Side-chain swaps in a minibinder against an archaeal nucleotidyl transferase domain

An arginine projects from one of the target's helices, at a site that also includes aspartate-bearing strands and exposed hydrophobic side chains. The target is an archaeal polymerase nucleotidyl transferase domain-containing protein, and a 65-residue minibinder lay across this site with two helices.

Target sequence: MKSKKSVETDIIKKQVNKILQDLGTSAQKIILFGSRARKDFTPLSDYDVLIITEKPFEINKKMSISKNIRQYLAHLGLDVDVTIKSVNEVNILKDKPGSIVRNALKEGIAL

Starting binder sequence: MSLITKIIFQIIRMLKSIFRQIKQVLEDLGGKADDEEIKEKFKKVFKDDAELFKIYLKKLKKKSQ

Predicted structure:
């Protein structure tokens, strides 16, 4: 029995997976965090998403991927903030106080 | 909610996004980049978020008509 997830999060998951597939890679995991995961959001709240990738990307590529995802979803009326980290970067950052990764793993929901 | 109020909330959301993206840049660079590279990446963050904000404003104006 599946947990309740919104239509919006299904759209986000599909678009992220599609863009990564077009780049010849895949997400190990997609984690929703922030107010939407904590369930203290308003209708105007953004979606905060951590994308954990199998292979690493340089920062310029991460910014390009993030821009593509965010713009596509913005045209659909979804305001999504994207953080991209490889599995190895997650292993480094997961125990680092204040890191985006540690916060996302603490409060997040796998999509 | 008025259009102006919705725009103000969208500005606040953009600022939150900019800070998150700046934090990601600093985490990825890890103290390895000089000041000029850091400035270049921050400029790109601001530019990308400004472009995104324009898309959202266009959609807000269409809904208010």

All structures and effects described here were computed from models of the interface, not measured. Each candidate was made from the parent, the best design at that point. Swaps always refer to the binder, and the residues they contact belong to the target.

(1) D28E/K44Y replaced an aspartate salt-bridged to Lys62 and Lys85 and a lysine resting on Met63. Compared with the parent, its predicted binding was far worse. No reliable complex emerged, so neither swap could be singled out.

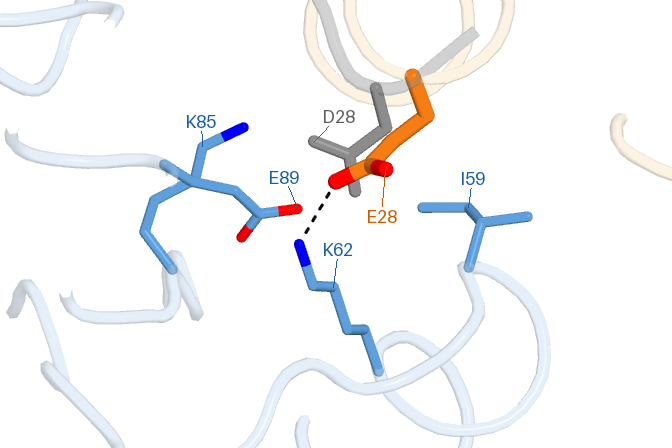
D28E, with the old side chain gray, the new one orange, and target Ile59, Lys62, Lys85 and Glu89 blue. These views use one predicted model apiece and draw its polar contacts as dashes; the text goes by what most predictions agree on, which may be fewer bonds.

(2) Q10E/Q24R/L29I/K44L altered Gln24, which lay against Thr83 and hydrogen-bonded to the Ile84 backbone, and positions near Asp79, Ile59 and Met63. The swaps greatly loosened modelled binding. Placement was uncertain, but Glu10 near target Asp79 and Arg24 near target Lys85 may have introduced repulsion.

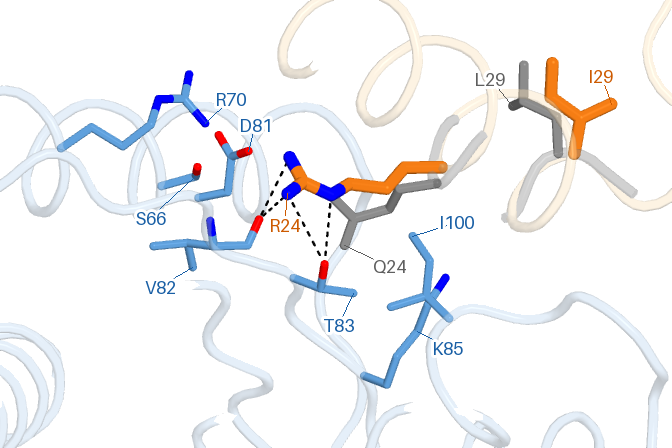
Q24R and L29I, with target Val82, Thr83, Lys85 and Ile100.

(3) Q10E/R13E/E27R/L52G added an acid near Asp79, reversed the charges paired with Asp79 and Lys85, and removed a leucine lying on Arg70 and Gln71. It was predicted to lose heavily to the parent. The binder found no dependable position, plausibly because like charges now faced each other.

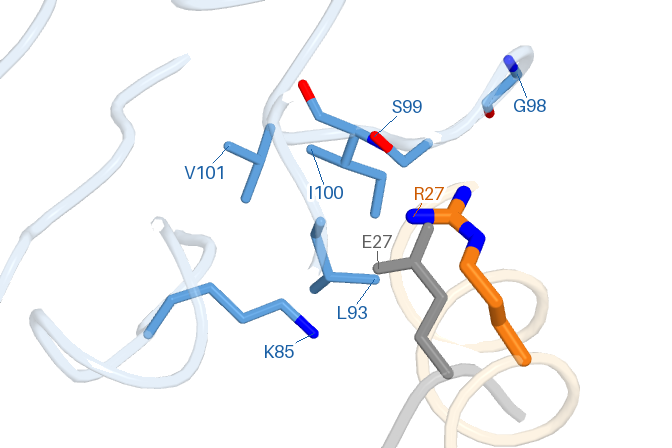
E27R laid onto the earlier design's pose, with target Lys85, Ser99 and Ile100.

(4) Q10Y/Q24M/V45I/L52W changed the contacts with Thr83, Arg70 and Gln71, and glancing ones with Asp79 and Met63. The computed verdict was strongly destabilizing. Met24 reached Ile59 and Lys62, Ile45 met Met63, and Trp52 lay on Gln71 and Ala74. However, binder Gln21 lost its hydrogen bonds and Glu51 its salt bridge, suggesting that the new packing displaced polar contacts.

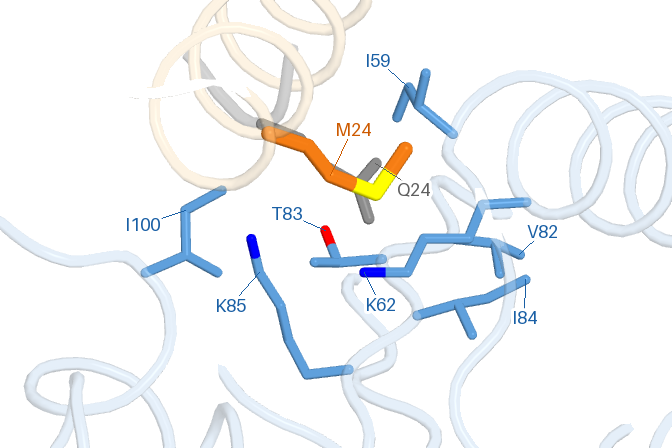
Q24M, with target Ile59, Lys62 and Thr83.

(5) L52I/K59R exchanged the leucine on Arg70 and Gln71 and a lysine bonded to the His75 backbone. Its predicted binding was judged better, and it became the parent. Ile52 stayed on Arg70, while Arg59 bonded to the Ala74 backbone and paired with Asp79. Arginine's longer reach toward the acidic strand may have helped, although the swaps were not separated.

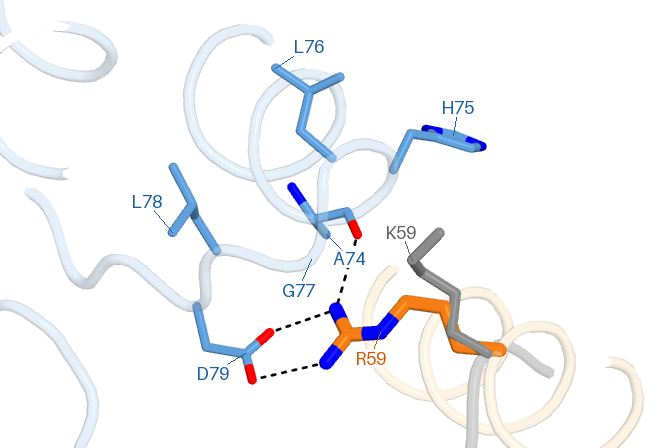
K59R, with target Ala74, His75, Gly77 and Asp79.

(6) R13Y/E51D/I52D/R59T replaced the arginines paired with Asp79, the glutamate paired with Lys67 and the isoleucine on Arg70. Built into the parent, these swaps sharply weakened predicted binding. No trustworthy arrangement resulted, perhaps because so much positive charge had been withdrawn from the target's aspartates.

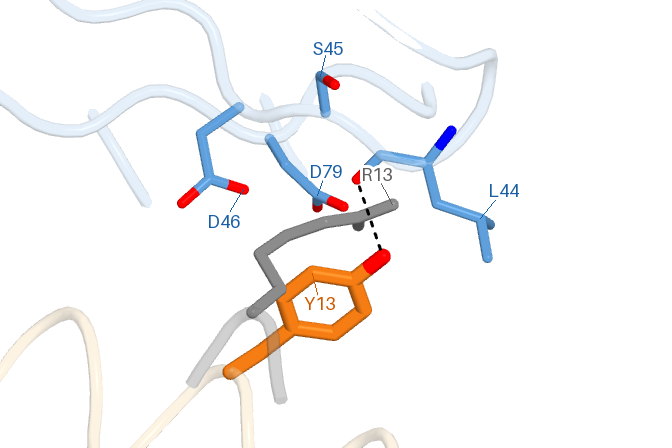
R13Y, with target Leu44, Asp46 and Asp79.

(7) Q10K/Q24L/Y56N/S64A changed the glutamine grazing Asp79, the glutamine on Thr83 and Ile84, and two residues then lacking steady contacts. It was predicted to beat the parent and was carried forward. Lys10 formed a salt bridge with Asp79, Leu24 settled against Thr83 and Ile100, and binder Leu29 gained packing on Ile59. Charge pairing and hydrophobic burial probably outweighed the lost backbone bond to Ile84, though no swap was isolated.

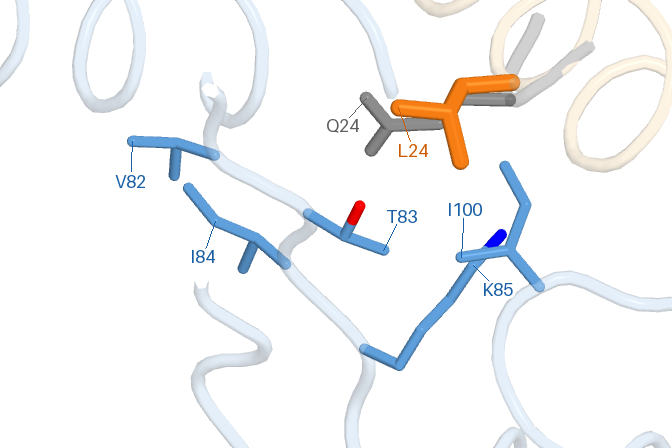
Q24L, with target Thr83, Ile84 and Ile100.

(8) K10H/S17T/K23L/V25T altered the lysine paired with Asp79, a serine bonded to Arg70 and Asp81, a lysine contacting Gly98 and Ile100, and a valine on Ile59 and Met63. The modelled effect was destabilizing. The salt bridge and hydrogen bonds of these residues disappeared, and Thr25 retained only Ile59, so several small losses may have accumulated.

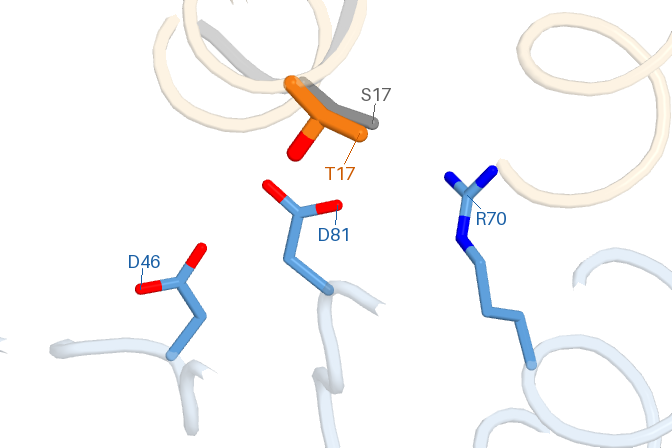
S17T, with target Asp46, Arg70 and Asp81.

(9) S17A/K44Q removed the hydroxyl bonded to Arg70 and Asp81 and neutralized the lysine on Met63. Computed binding was about equal to that of the parent, which was kept. Ala17 only brushed its neighbors and Gln44 still met Met63, implying that neither the hydroxyl nor the charge was essential.

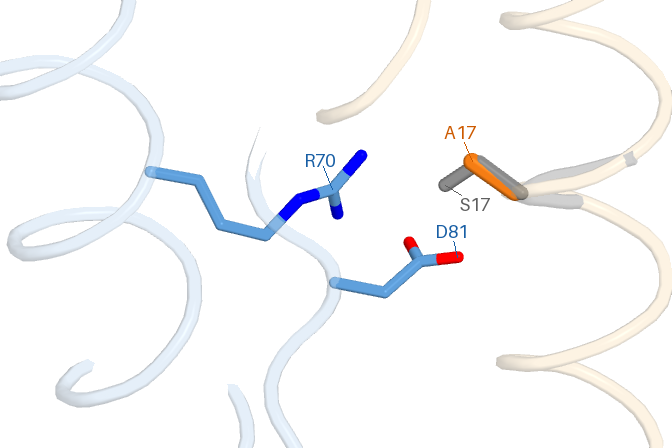
S17A, with target Arg70 and Asp81.

(10) F9T/R13I/I22K/A50F replaced a phenylalanine on Leu44, an arginine salt-bridged to Asp79 and two noncontacting residues. The swaps preserved predicted binding but were not adopted. Thr9 still touched Leu44, and Ile13 lay against Asp46 and Asp79. Binder Lys10 gained packing on Asp79, possibly covering for the arginine.

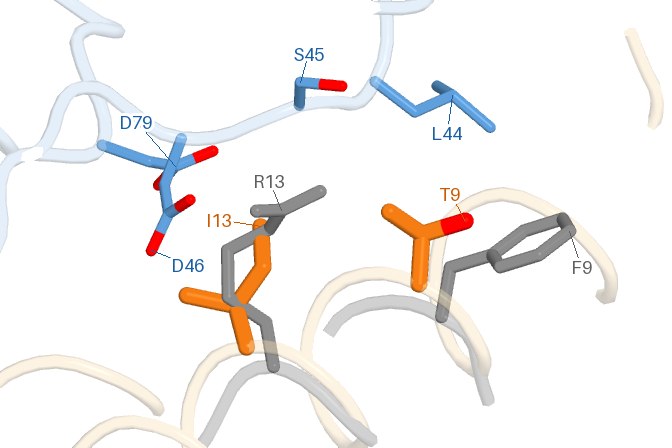
R13I and F9T, with target Leu44, Asp46 and Asp79.

(11) S17G/V25I/D28E/I52L changed the serine bonded to Arg70 and Asp81, the valine on Ile59 and Met63, the aspartate between Lys62 and Lys85, and the isoleucine on Arg70. It was expected to lose by a wide margin. Leu52 regained Gln71, but Gly17 made no hydrogen bonds to the target, Ile25 left Ile59 and Glu28 lost Lys85. The larger residues may have fitted poorly, and glycine tends to destabilize helices.

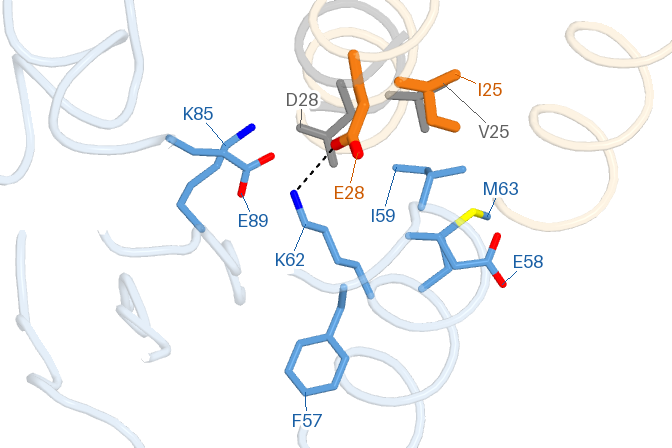
D28E and V25I, with target Ile59, Lys62, Met63 and Lys85.

(12) K41R/D49E/E51F/I55L altered second-helix residues contacting Asn60, Arg70, Lys67 and Ala74, respectively. The predicted verdict was destabilizing. Arg41 and Glu49 kept their partners, but Phe51 traded the Lys67 salt bridge for packing and Leu55 left Ala74. Either loss could have contributed.

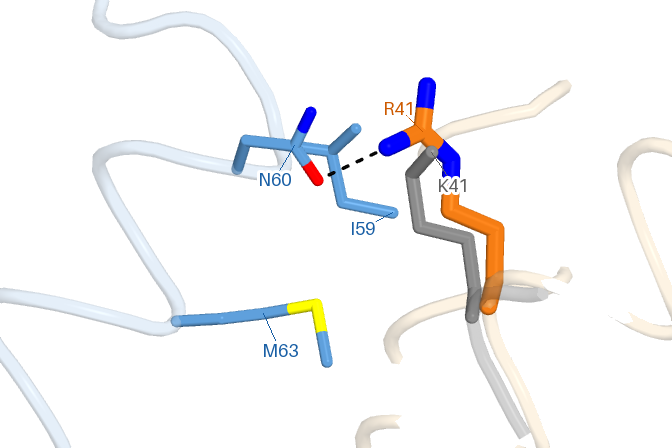
K41R, with target Ile59, Asn60 and Met63.

(13) R13I/K23Y replaced the arginine paired with Asp79 and the lysine bonded to the Gly98 backbone. Modelled binding was judged roughly equivalent, and the parent stayed. Ile13 rested on Asp79 and Tyr23 on Ile100, while binder Lys10 again packed against Asp79. The original polar contacts therefore appeared dispensable.

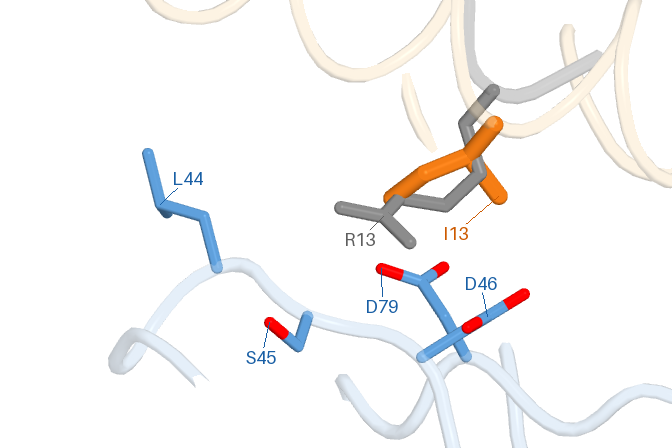
R13I, with target Asp46 and Asp79.

(14) I4E/R13I changed an isoleucine without steady target contact and the same arginine on Asp46 and Asp79. Together they greatly loosened predicted binding. No reliable complex was obtained, so contacts offered no explanation. Since R13I had been tolerated twice, suspicion fell on Glu4, which may have disturbed the binder's own fold.

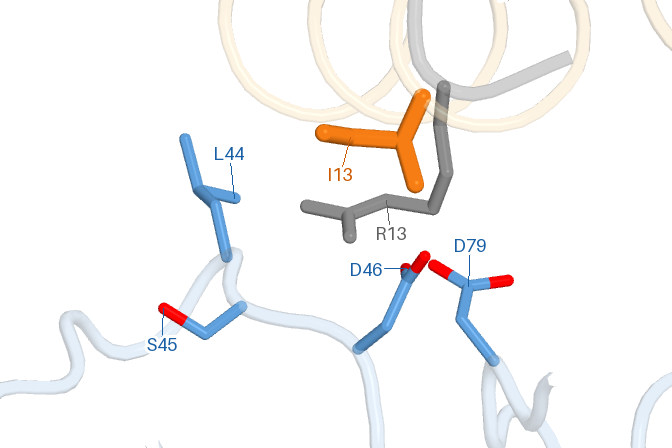
R13I laid onto the earlier design's pose, with target Leu44, Asp46 and Asp79.

(15) D48N/A50L/N56H/K63E altered an aspartate paired with Lys67, an asparagine skimming Ala74 and Asp79, and two noncontacting residues. The prediction was a tie, leaving the parent in place. Asn48 still touched Lys67 without the salt bridge, a loss perhaps offset by His56 packing against Ala74 and Asp79.

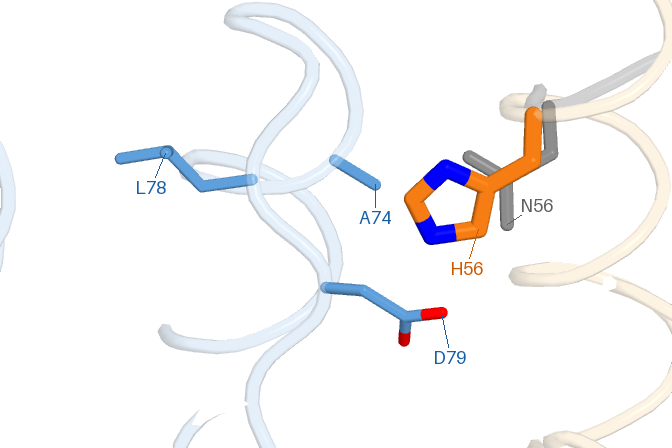
N56H, with target Ala74, Leu78 and Asp79.

(16) F9P/E27R/L29I/R59K changed residues contacting Leu44, Lys85, Ile59 and His75, respectively. The computed effect was severely destabilizing. Lys59 kept His75, but Arg27 and Ile29 disengaged, Pro9 scarcely reached Leu44, and binder Arg20 and Gln21 lost polar contacts. Repulsion from Lys85 and a proline-distorted helix were both plausible causes.

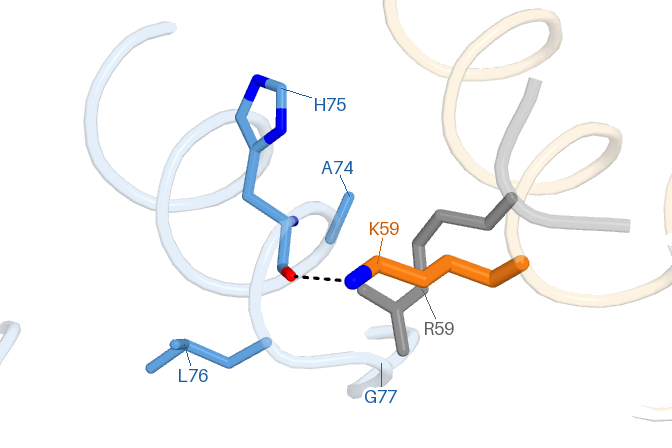
R59K, with target Ala74, His75 and Gly77.

(17) F9V/K63A shortened the phenylalanine on Leu44 and a lysine with no steady partner. Predicted binding was judged about the same, and the parent was retained. Val9 still met Leu44, suggesting that this contact needed no aromatic ring.

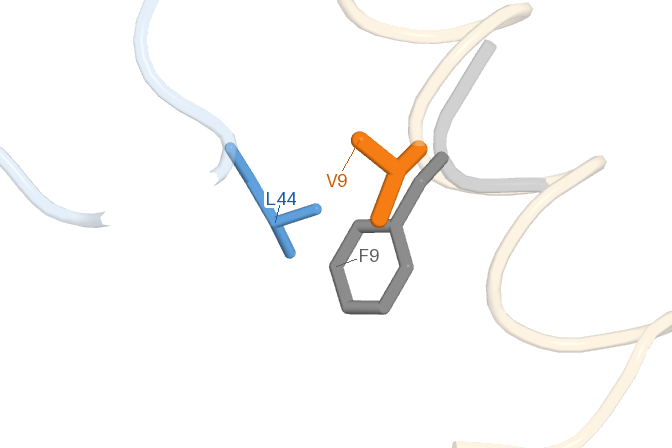
F9V, with target Leu44.

(18) F9L/L24F/V45W/E51W altered the Leu44 contact, the leucine on Thr83 and Ile100, a valine grazing Met63 and the glutamate paired with Lys67. The swaps drastically weakened modelled binding. The binder could not be placed with confidence, possibly because three new aromatic side chains crowded the interface.

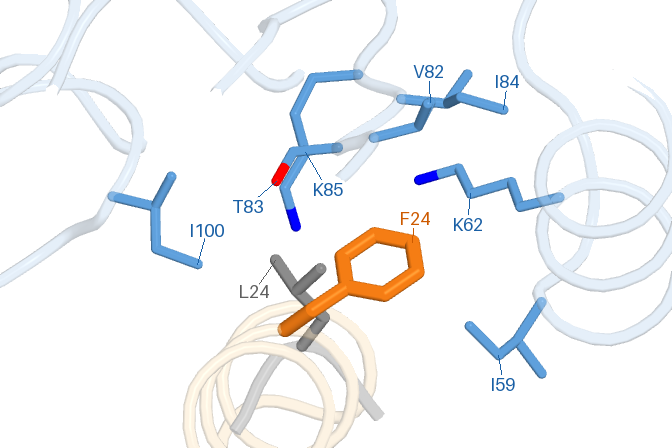
L24F, with target Ile59, Thr83 and Ile100.

The best design was candidate 7, which carried Q10K/Q24L/L52I/Y56N/K59R/S64A relative to the starting binder and was predicted to bind far better than it, in a confidently modelled complex.

Final binder sequence: MSLITKIIFKIIRMLKSIFRQIKLVLEDLGGKADDEEIKEKFKKVFKDDAEIFKINLKRLKKKAQ

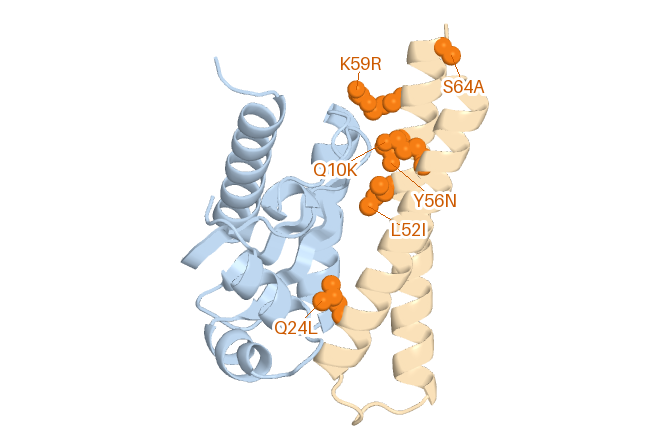
The final complex, with the target pale blue, the binder pale orange and side chains that differ from the start as orange spheres.

Taken together, the predictions favored a binder that matched this target's charges around modest hydrophobic contacts, although every candidate combined swaps and individual roles remain inferences. On the first helix, basic Lys10 and Arg20 faced target Asp79 and Asp48, Gln21 bonded to the target's Val82 backbone, and acidic Glu27 and Asp28 met the target's Lys85 and Lys62. Aliphatic Leu24, Val25 and Leu29 covered target Thr83, Ile100, Ile59 and Met63. On the second helix, Asp49 and Glu51 paired with target Arg70 and Lys67, Ile52 and Ile55 lay along the same target helix, and Arg59 bonded to its backbone at His75. Binder positions 9, 13, 17, 23, 44 and 48 tolerated some substitutions. The predictions disfavored candidates that reversed the charge at 27, lengthened the acid at 28, replaced Glu51, put aromatic bulk at 24 or 52, or introduced proline, glycine or a charge at position 4 into the first helix.